The Clp R domain of the chaperone ClpB from Brucella suis biovar 1 poses a problem of mixed chemistry. A binder at this site must accommodate an exposed strand edge, an acidic loop and a helical face on which polar and hydrophobic side chains lie close together.

Target sequence: IEKYTERVRGFIQSAQTFALSSGNQQFTPEHILKVLIDDDEGLAASLVERAGGRVGDVRMGLQSALEKLPKVSGGNDQLYLSQPLAKVFSLAEELASKAGDSFVTVERLLTALAMEKSAKTSEILSAAGVTPTALNRVINDMRKG

Starting design, a 68-residue minibinder: NVIKIFQRLPDGSVEKFRITLRFLRAQIRRAKRAVRRSGSDRDRKHLAFVQEMKTLLLNGEPFKNRPQ

Co-folded model of the target and the binder:
Amino acid sequence: IEKYTERVRGFIQSAQTFALSSGNQQFTPEHILKVLIDDDEGLAASLVERAGGRVGDVRMGLQSALEKLPKVSGGNDQLYLSQPLAKVFSLAEELASKAGDSFVTVERLLTALAMEKSAKTSEILSAAGVTPTALNRVINDMRKG
Amino acid sequence: NVIKIFQRLPDGSVEKFRITLRFLRAQIRRAKRAVRRSGSDRDRKHLAFVQEMKTLLLNGEPFKNRPQ
């Protein structure tokens, strides 16, 4: 977690509280993408649009996927990190390392969500017109100084 | 006053996350905007949840989804 920017750590905590409030014991890629897309600064949504994607389709796919997640009554302060999300985090860390970043950023986390095939988010983003290649192009354009 | 969330990893280890008042204030603002956008029951439930967490933190009460 210390490998992540303060902004990304805040998003991870937001996703954790969202999973708990939803009655989900599994902490999943869908929860992460939900909070990223709902962010008021709009970075993830902007990246989706600049990559040629349709943010509305992402939101609709997320709502459907989140509704299908198992819920428990009487849940509390404990979550289980799902295997797909563990893989997303590992991939995001690899992407940041290969790019020479000191920390994992929102851009790399979003790209990992699109790339990880075991994560439902890859299907959601693909169906909305977002590819990892397009995200990489947009991110590289943003970093031009 | 401290609220902790515990996350069990696939290898069996547990990570602890400390929830601060600053985080909860920001989360409530974001949750209110989400409710205005969607109007969904899920977003309303989340807003109520984070508002309750803030109340418990301010009162020094332990965090559980419900009292015994």

All structures and binding outcomes described here were predicted by a model, not measured. Each round modified the best design so far, and substitutions were carried forward only where stated.

## Round 1: Ile5Tyr and Arg33Asn

The predicted affinity conferred by Ile5Tyr with Arg33Asn trailed that of the starting design. In the binder's first strand, Ile5 had rested against target Leu20, whereas tyrosine hydrogen-bonded to target Gln16, and neighbouring binder Phe6 lost its backbone pairing with the target. In the first helix, Asn33 replaced a salt bridge to target Asp40 with a hydrogen bond. Either change could have been responsible.

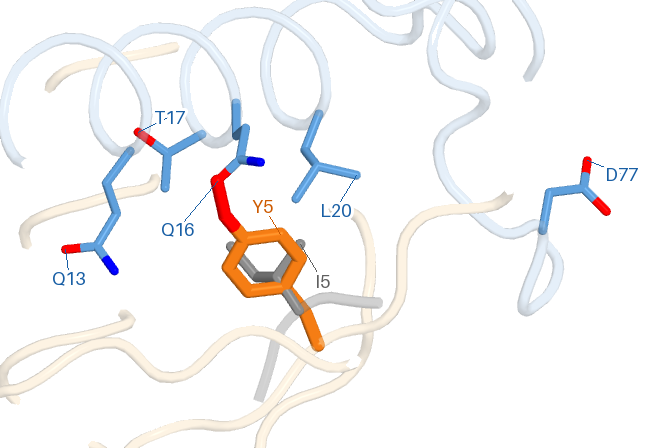
Ile5Tyr (old side chain gray, new orange) is shown with target Gln13, Gln16, Thr17, Leu20 and Asp77 (blue). The close-ups each come from a single predicted structure, whose polar contacts are dashed; the text goes by what most predictions agree on, which may be fewer bonds.

## Round 2: Gln27Leu and Arg33Lys

The modelled interaction of the Gln27Leu, Arg33Lys variant roughly kept the strength of the starting design. Leucine, in the first helix, gave up hydrogen bonds to target Ser14 and Thr17 but lay against both, which may have compensated. Lysine preserved the positive charge and the salt bridge to target Asp40.

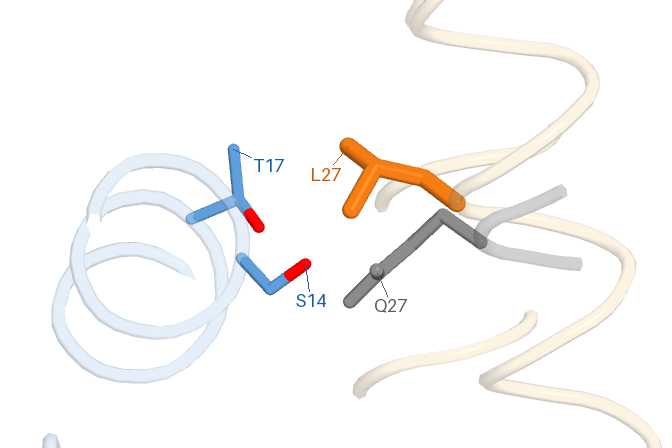
Gln27Leu is shown with target Ser14 and Thr17.

## Round 3: Phe6Tyr and Gln7Ser

Against the starting design, the Phe6Tyr, Gln7Ser variant tied on predicted affinity. Tyrosine maintained the backbone hydrogen bonds to target Asp77 and Leu79. Serine still hydrogen-bonded to target Gln16 but no longer reached target Phe27 and Leu81, suggesting that polar glutamine had gained little from those hydrophobic neighbours.

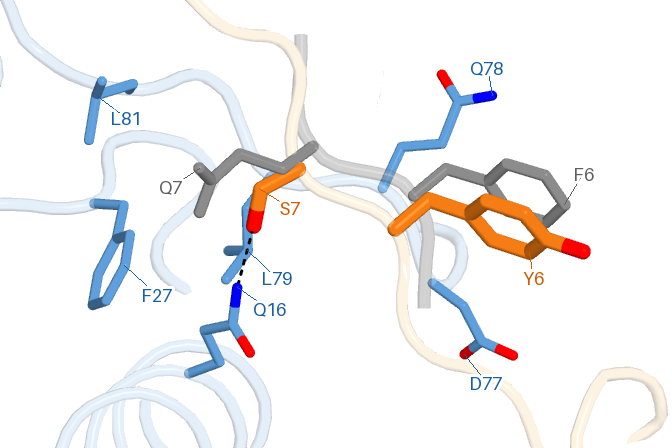
Phe6Tyr and Gln7Ser are shown with target Gln16, Phe27, Asp77, Leu79 and Leu81.

## Round 4: Gln7Leu, Arg18Glu and Phe23Asp

With Gln7Leu, Arg18Glu and Phe23Asp, binding was expected to be far stronger than the starting design's, and all three were carried forward. Leu7 relinquished the hydrogen bond to target Gln16 and settled against target Phe27 and Leu79, a plausible hydrophobic match. In the second strand, Glu18 kept a backbone hydrogen bond to target Gln13 despite the charge reversal. In the first helix, Phe23 had covered target Gln13, Ser14 and Thr17, whereas aspartate hydrogen-bonded to that glutamine. No single substitution could be credited.

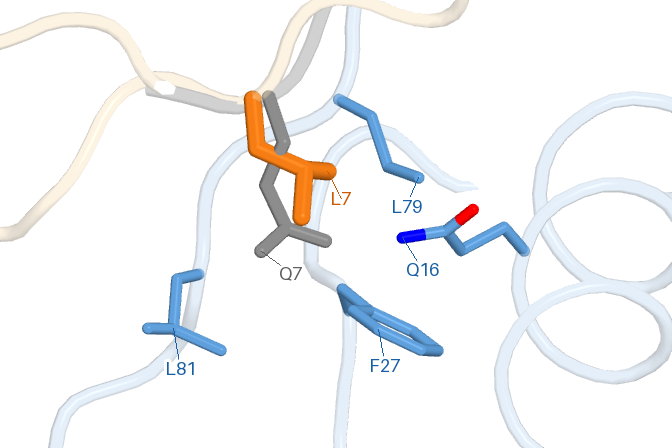
Gln7Leu is shown with target Gln16, Phe27, Leu79 and Leu81.

## Round 5: Ile5Val, Leu9Thr and Arg42Leu

With Ile5Val, Leu9Thr and Arg42Leu included, the binder was predicted to track the best design so far closely. Valine conserved the hydrophobic contact with target Leu20, and threonine met target Leu81, which leucine had only grazed. In the second helix, Leu42 stayed against target Phe18 and Leu66, added target Ser22 and removed a positive charge near target Lys71.

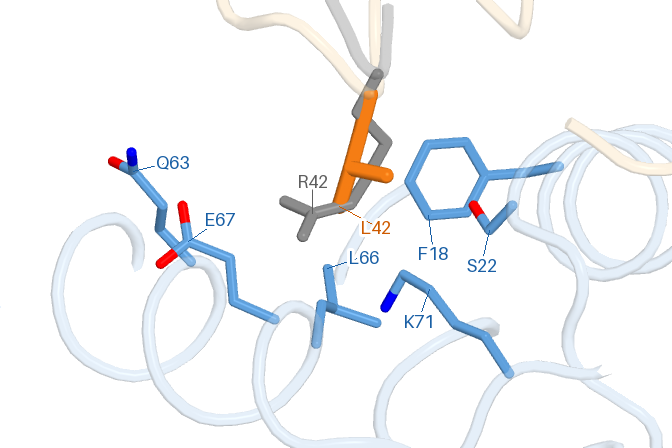
Arg42Leu is shown with target Phe18, Ser22, Leu66 and Lys71.

## Round 6: Arg30Gln and Arg42Leu

By the model's reckoning, the Arg30Gln, Arg42Leu variant was a stronger binder than the best design so far, and both substitutions were kept. Arg30, in the first helix, had engaged target Gly10, Phe11 and Ser14; glutamine instead hydrogen-bonded to the backbone and side chain of target Asp40. Leu42 behaved as before. Its earlier tie hinted at a contribution from position 30, although the accompanying substitutions differed and neither change was isolated.

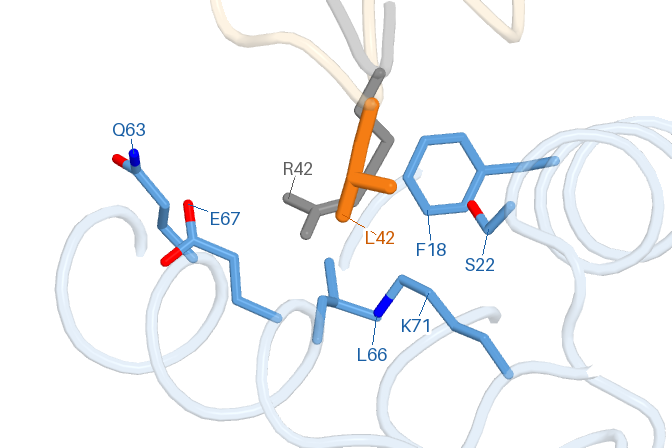
Arg42Leu is shown beside target Phe18, Ser22, Leu66 and Lys71.

## Round 7: Arg8Ile, Met53Thr and Arg66Asn

The computed affinity conferred by Arg8Ile, Met53Thr and Arg66Asn about equalled that of the best design so far. Ile8 retained the first strand's hydrogen bonds to target Leu79 and Leu81, which use only backbone atoms. Thr53, in the second helix, lost methionine's contact with target Thr17, while binder loop residue Asn66 reached target Asn76.

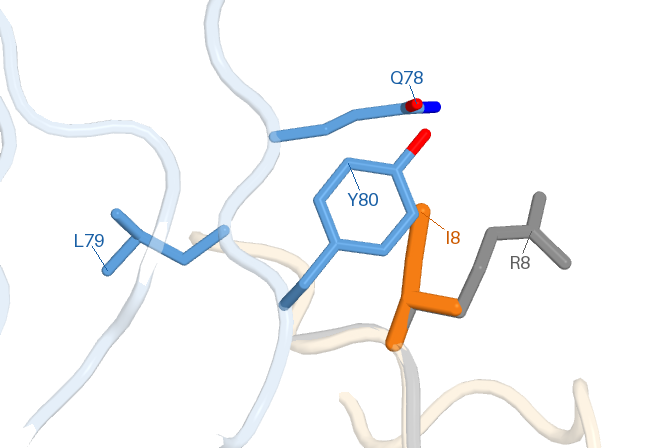
Arg8Ile is shown with target Gln78, Leu79 and Tyr80.

## Round 8: Phe6Ser

The predicted interaction of the Phe6Ser variant matched the best design so far in strength. Serine kept the backbone pairing with target Leu79, extended it to target Asp77 and touched target Gln78. The aromatic ring therefore appeared dispensable.

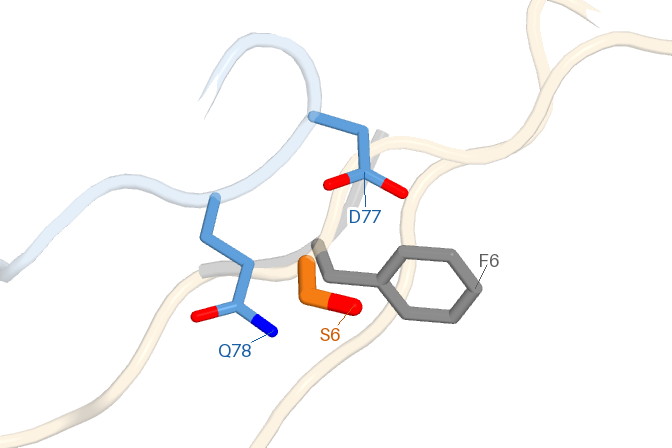
Phe6Ser is shown with target Asp77 and Gln78.

## Round 9: Leu7Met and Gln30Phe

Against the best design so far, the Leu7Met, Gln30Phe variant drew level on modelled affinity. Methionine, also hydrophobic, occupied leucine's place among target Phe27, Leu79, Tyr80 and Leu81. Phenylalanine exchanged the hydrogen bonds to target Asp40 for contact with target Val35 and Asp38, suggesting that those bonds were replaceable.

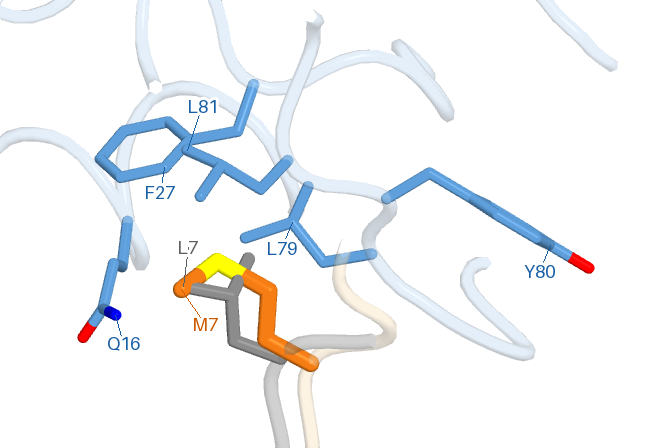
Leu7Met is shown with target Phe27, Leu79, Tyr80 and Leu81.

## Round 10: Phe17Thr

For the Phe17Thr variant, binding was expected to be stronger than that of the best design so far, and the substitution was carried forward. This second-strand phenylalanine had leaned on target Ile12 and Gln16. Threonine hydrogen-bonded to that glutamine and touched target Gln13, which binder Ile19 and Asp23 now also engaged. A small polar side chain probably suited these glutamines better and let its neighbours approach.

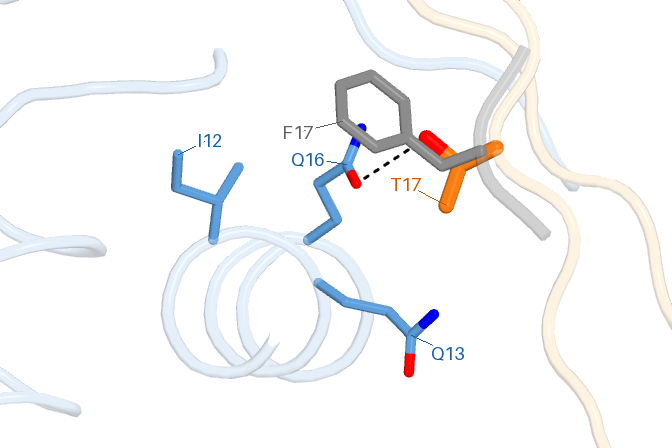
Phe17Thr is shown with target Ile12, Gln13 and Gln16.

## Round 11: Glu15Val, Val50Leu and Lys64Thr

A binder carrying Glu15Val, Val50Leu and Lys64Thr was predicted to keep pace with the best design so far. Position 15, in the second strand, had no persistent target contact in either form. Leu50 reached target Thr17 from the second helix, but binder Gln27 and Met53 ceased to lie against it. Thr64 lost lysine's loop contact with target Gly75.

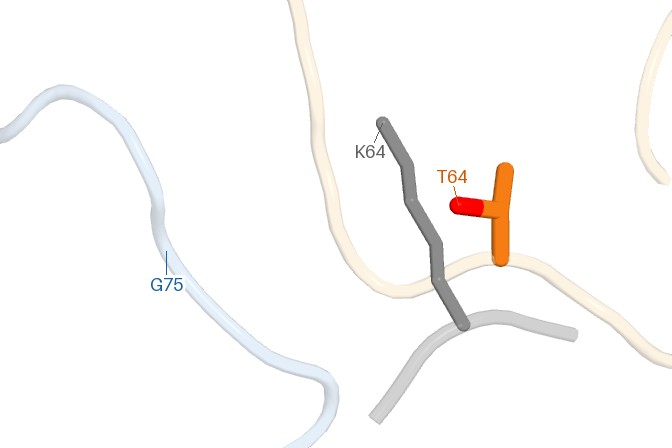
Lys64Thr is shown with target Gly75.

## Round 12: Ile19Phe

The model judged the Ile19Phe variant a weaker binder than the best design so far. The larger second-strand residue kept its contact with target Gln13 and added target Thr17, but binder Asp23 and Gln27 lost their hydrogen bonds to that glutamine. The ring probably crowded a polar network worth more than the added surface.

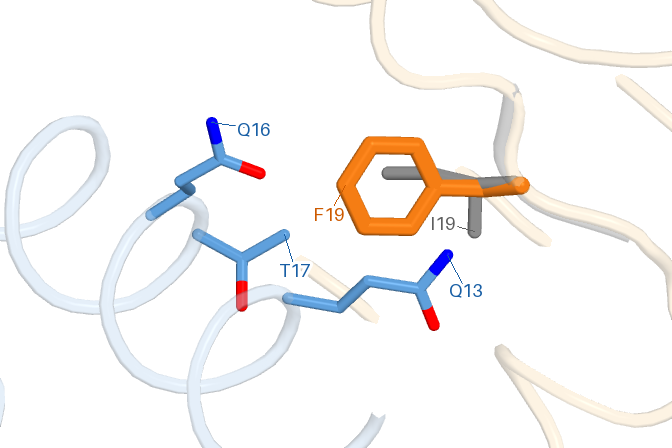
Ile19Phe is shown with target Gln13, Gln16 and Thr17.

## Round 13: Phe6Tyr and Val50Leu

The predicted affinity conferred by Phe6Tyr with Val50Leu roughly equalled that of the best design so far. Leu50 again reached target Thr17, but tyrosine this time lost the backbone pairing with target Asp77 and Leu79. New hydrogen bonds from binder Asn65 and Arg66 to the backbone of that aspartate may have compensated.

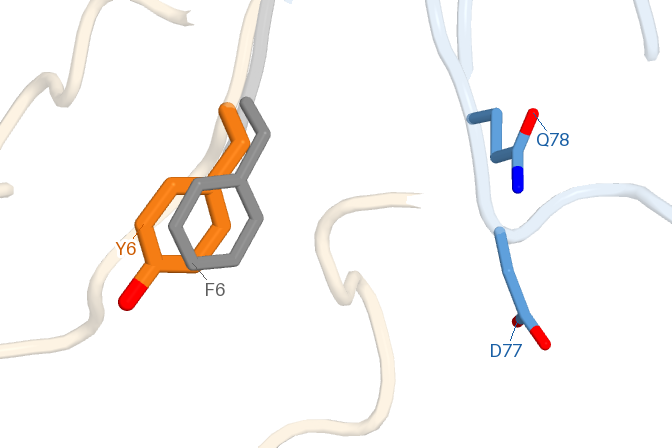
Phe6Tyr is shown with target Asp77 and Gln78.

## Round 14: Ile5Arg

The modelled interaction of the Ile5Arg variant lost strength against the best design so far. Isoleucine had nestled among target Gln16, Leu20 and Asp77. Arginine still touched the first two and hydrogen-bonded to target Gln16 and Thr17. However, binder Phe6 lost its backbone pairing, and binder Thr17 its bond to target Gln16. A long, charged side chain apparently made its own bonds at its neighbours' expense.

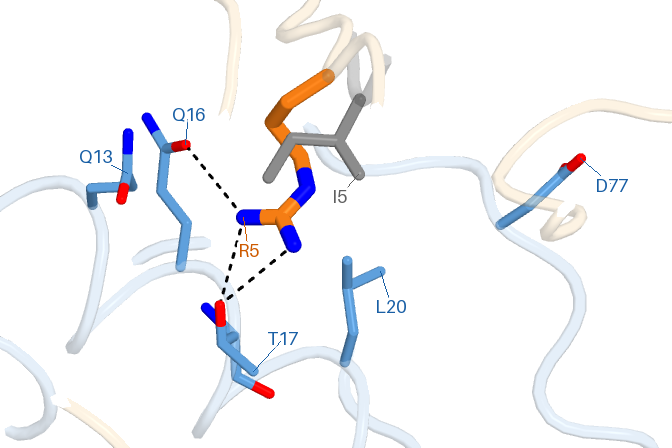
Ile5Arg is shown with target Gln16, Thr17, Leu20 and Asp77.

## Round 15: Lys4Arg and Gln68Asn

Against the best design so far, the Lys4Arg, Gln68Asn variant tied on computed affinity. Both substitutions were conservative and peripheral. First-strand position 4 only brushed target Asp77 in either form, and terminal position 68 made no lasting contact.

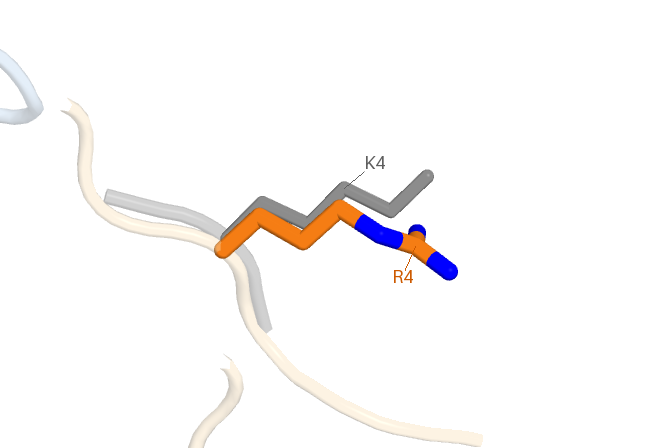
Lys4Arg is shown with no target residue near enough to draw.

## Round 16: Gln30Phe, Lys45Arg and Asn65Arg

With Gln30Phe, Lys45Arg and Asn65Arg, expected binding was on par with that of the best design so far. Phe30 again left target Asp40, now lying against target Val35, Asp38 and Asp39. Arg45, in the second helix, remained marginal near target Ser21, and binder loop position 65 traded a glancing approach to target Asp77 for contact with target Gly74.

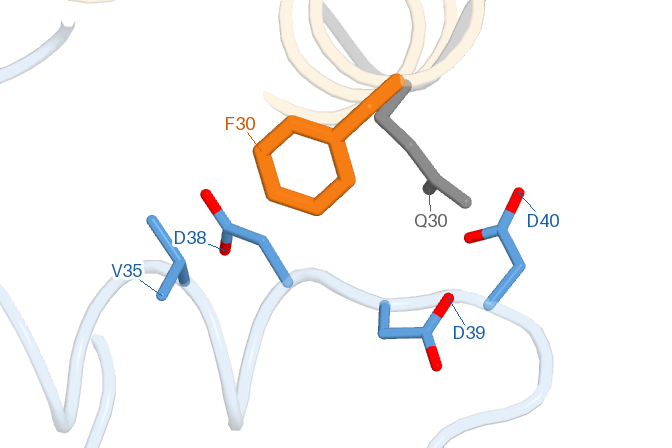
Gln30Phe is shown with target Val35, Asp38, Asp39 and Asp40.

## Round 17: His46Arg

With His46Arg included, the binder was predicted to underperform the best design so far. This second-helix histidine had fitted against target Thr17, Phe18 and Ser21, hydrogen-bonding to the threonine and to the phenylalanine's backbone. Arginine kept only the phenylalanine contact, and nearby binder Leu42 and Phe49 lost some packing. Its new salt bridge to target Asp38 apparently could not replace the compact ring's fit.

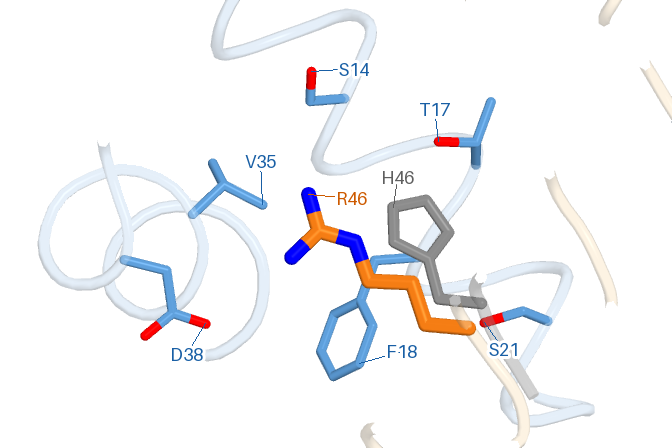
His46Arg is shown with target Thr17, Phe18, Ser21 and Asp38.

## Round 18: Ile5Asn and Asp23Asn

By the model's reckoning, the Ile5Asn, Asp23Asn variant was a far weaker binder than the best design so far. Asn5 hydrogen-bonded to target Thr17 but abandoned target Leu20 and Asp77, while Asn23 left target Gln13 for the backbone of target Gly10. Binder Phe6, Thr17 and Ile19 also lost contacts. Both hydrophobic packing and the polar network seemed to suffer, and their effects could not be separated.

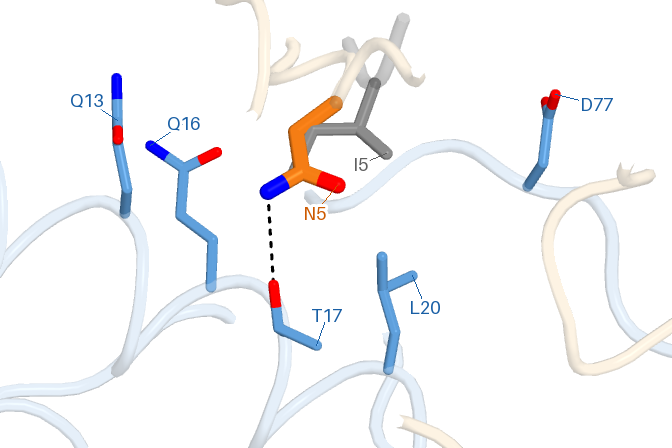
Ile5Asn is shown with target Gln16, Thr17, Leu20 and Asp77.

## The resulting design and the target's preferences

The best design overall, from round 10, combined Gln7Leu, Phe17Thr, Arg18Glu, Phe23Asp, Arg30Gln and Arg42Leu. It was predicted to bind far more strongly than the starting design, with a confidently modelled interface.

Final sequence: NVIKIFLRLPDGSVEKTEITLRDLRAQIRQAKRAVRRSGSDLDRKHLAFVQEMKTLLLNGEPFKNRPQ

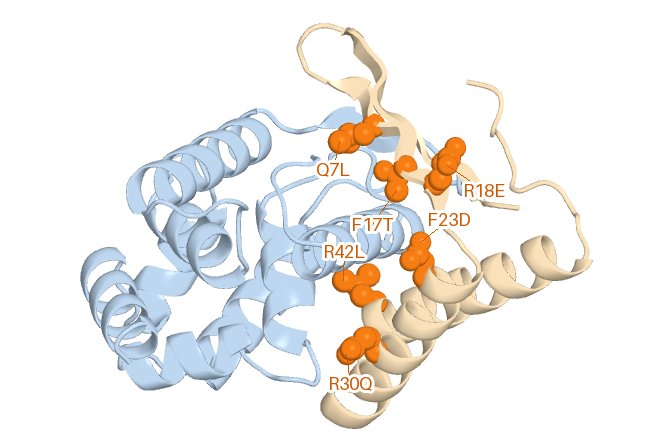
The final complex is shown with the target pale blue, the binder pale orange and side chains differing from the start as orange spheres.

The predictions favoured a first strand paired with target Asp77, Leu79 and Leu81 through the backbone of binder positions 6 and 8, whose side chains could vary. The adjoining side chains were best kept hydrophobic: isoleucine or valine at position 5 against target Leu20, and leucine or methionine at position 7 against target Phe27.

Along the target helix, they favoured polar binder residues (Thr17, Asp23 and Gln27, although the last tolerated leucine) around target Gln13 and Gln16, and binder His46 against target Thr17, Phe18 and Ser21, with binder Leu42 alongside. Near the acidic loop, glutamine or phenylalanine served at binder position 30, and arginine or lysine at 33.

They disfavoured phenylalanine at binder positions 17 and 19, arginine at 5 and 46, and the variants carrying tyrosine or asparagine at 5. An added hydrogen bond or salt bridge was no guarantee of stronger predicted binding when neighbouring contacts were lost with it.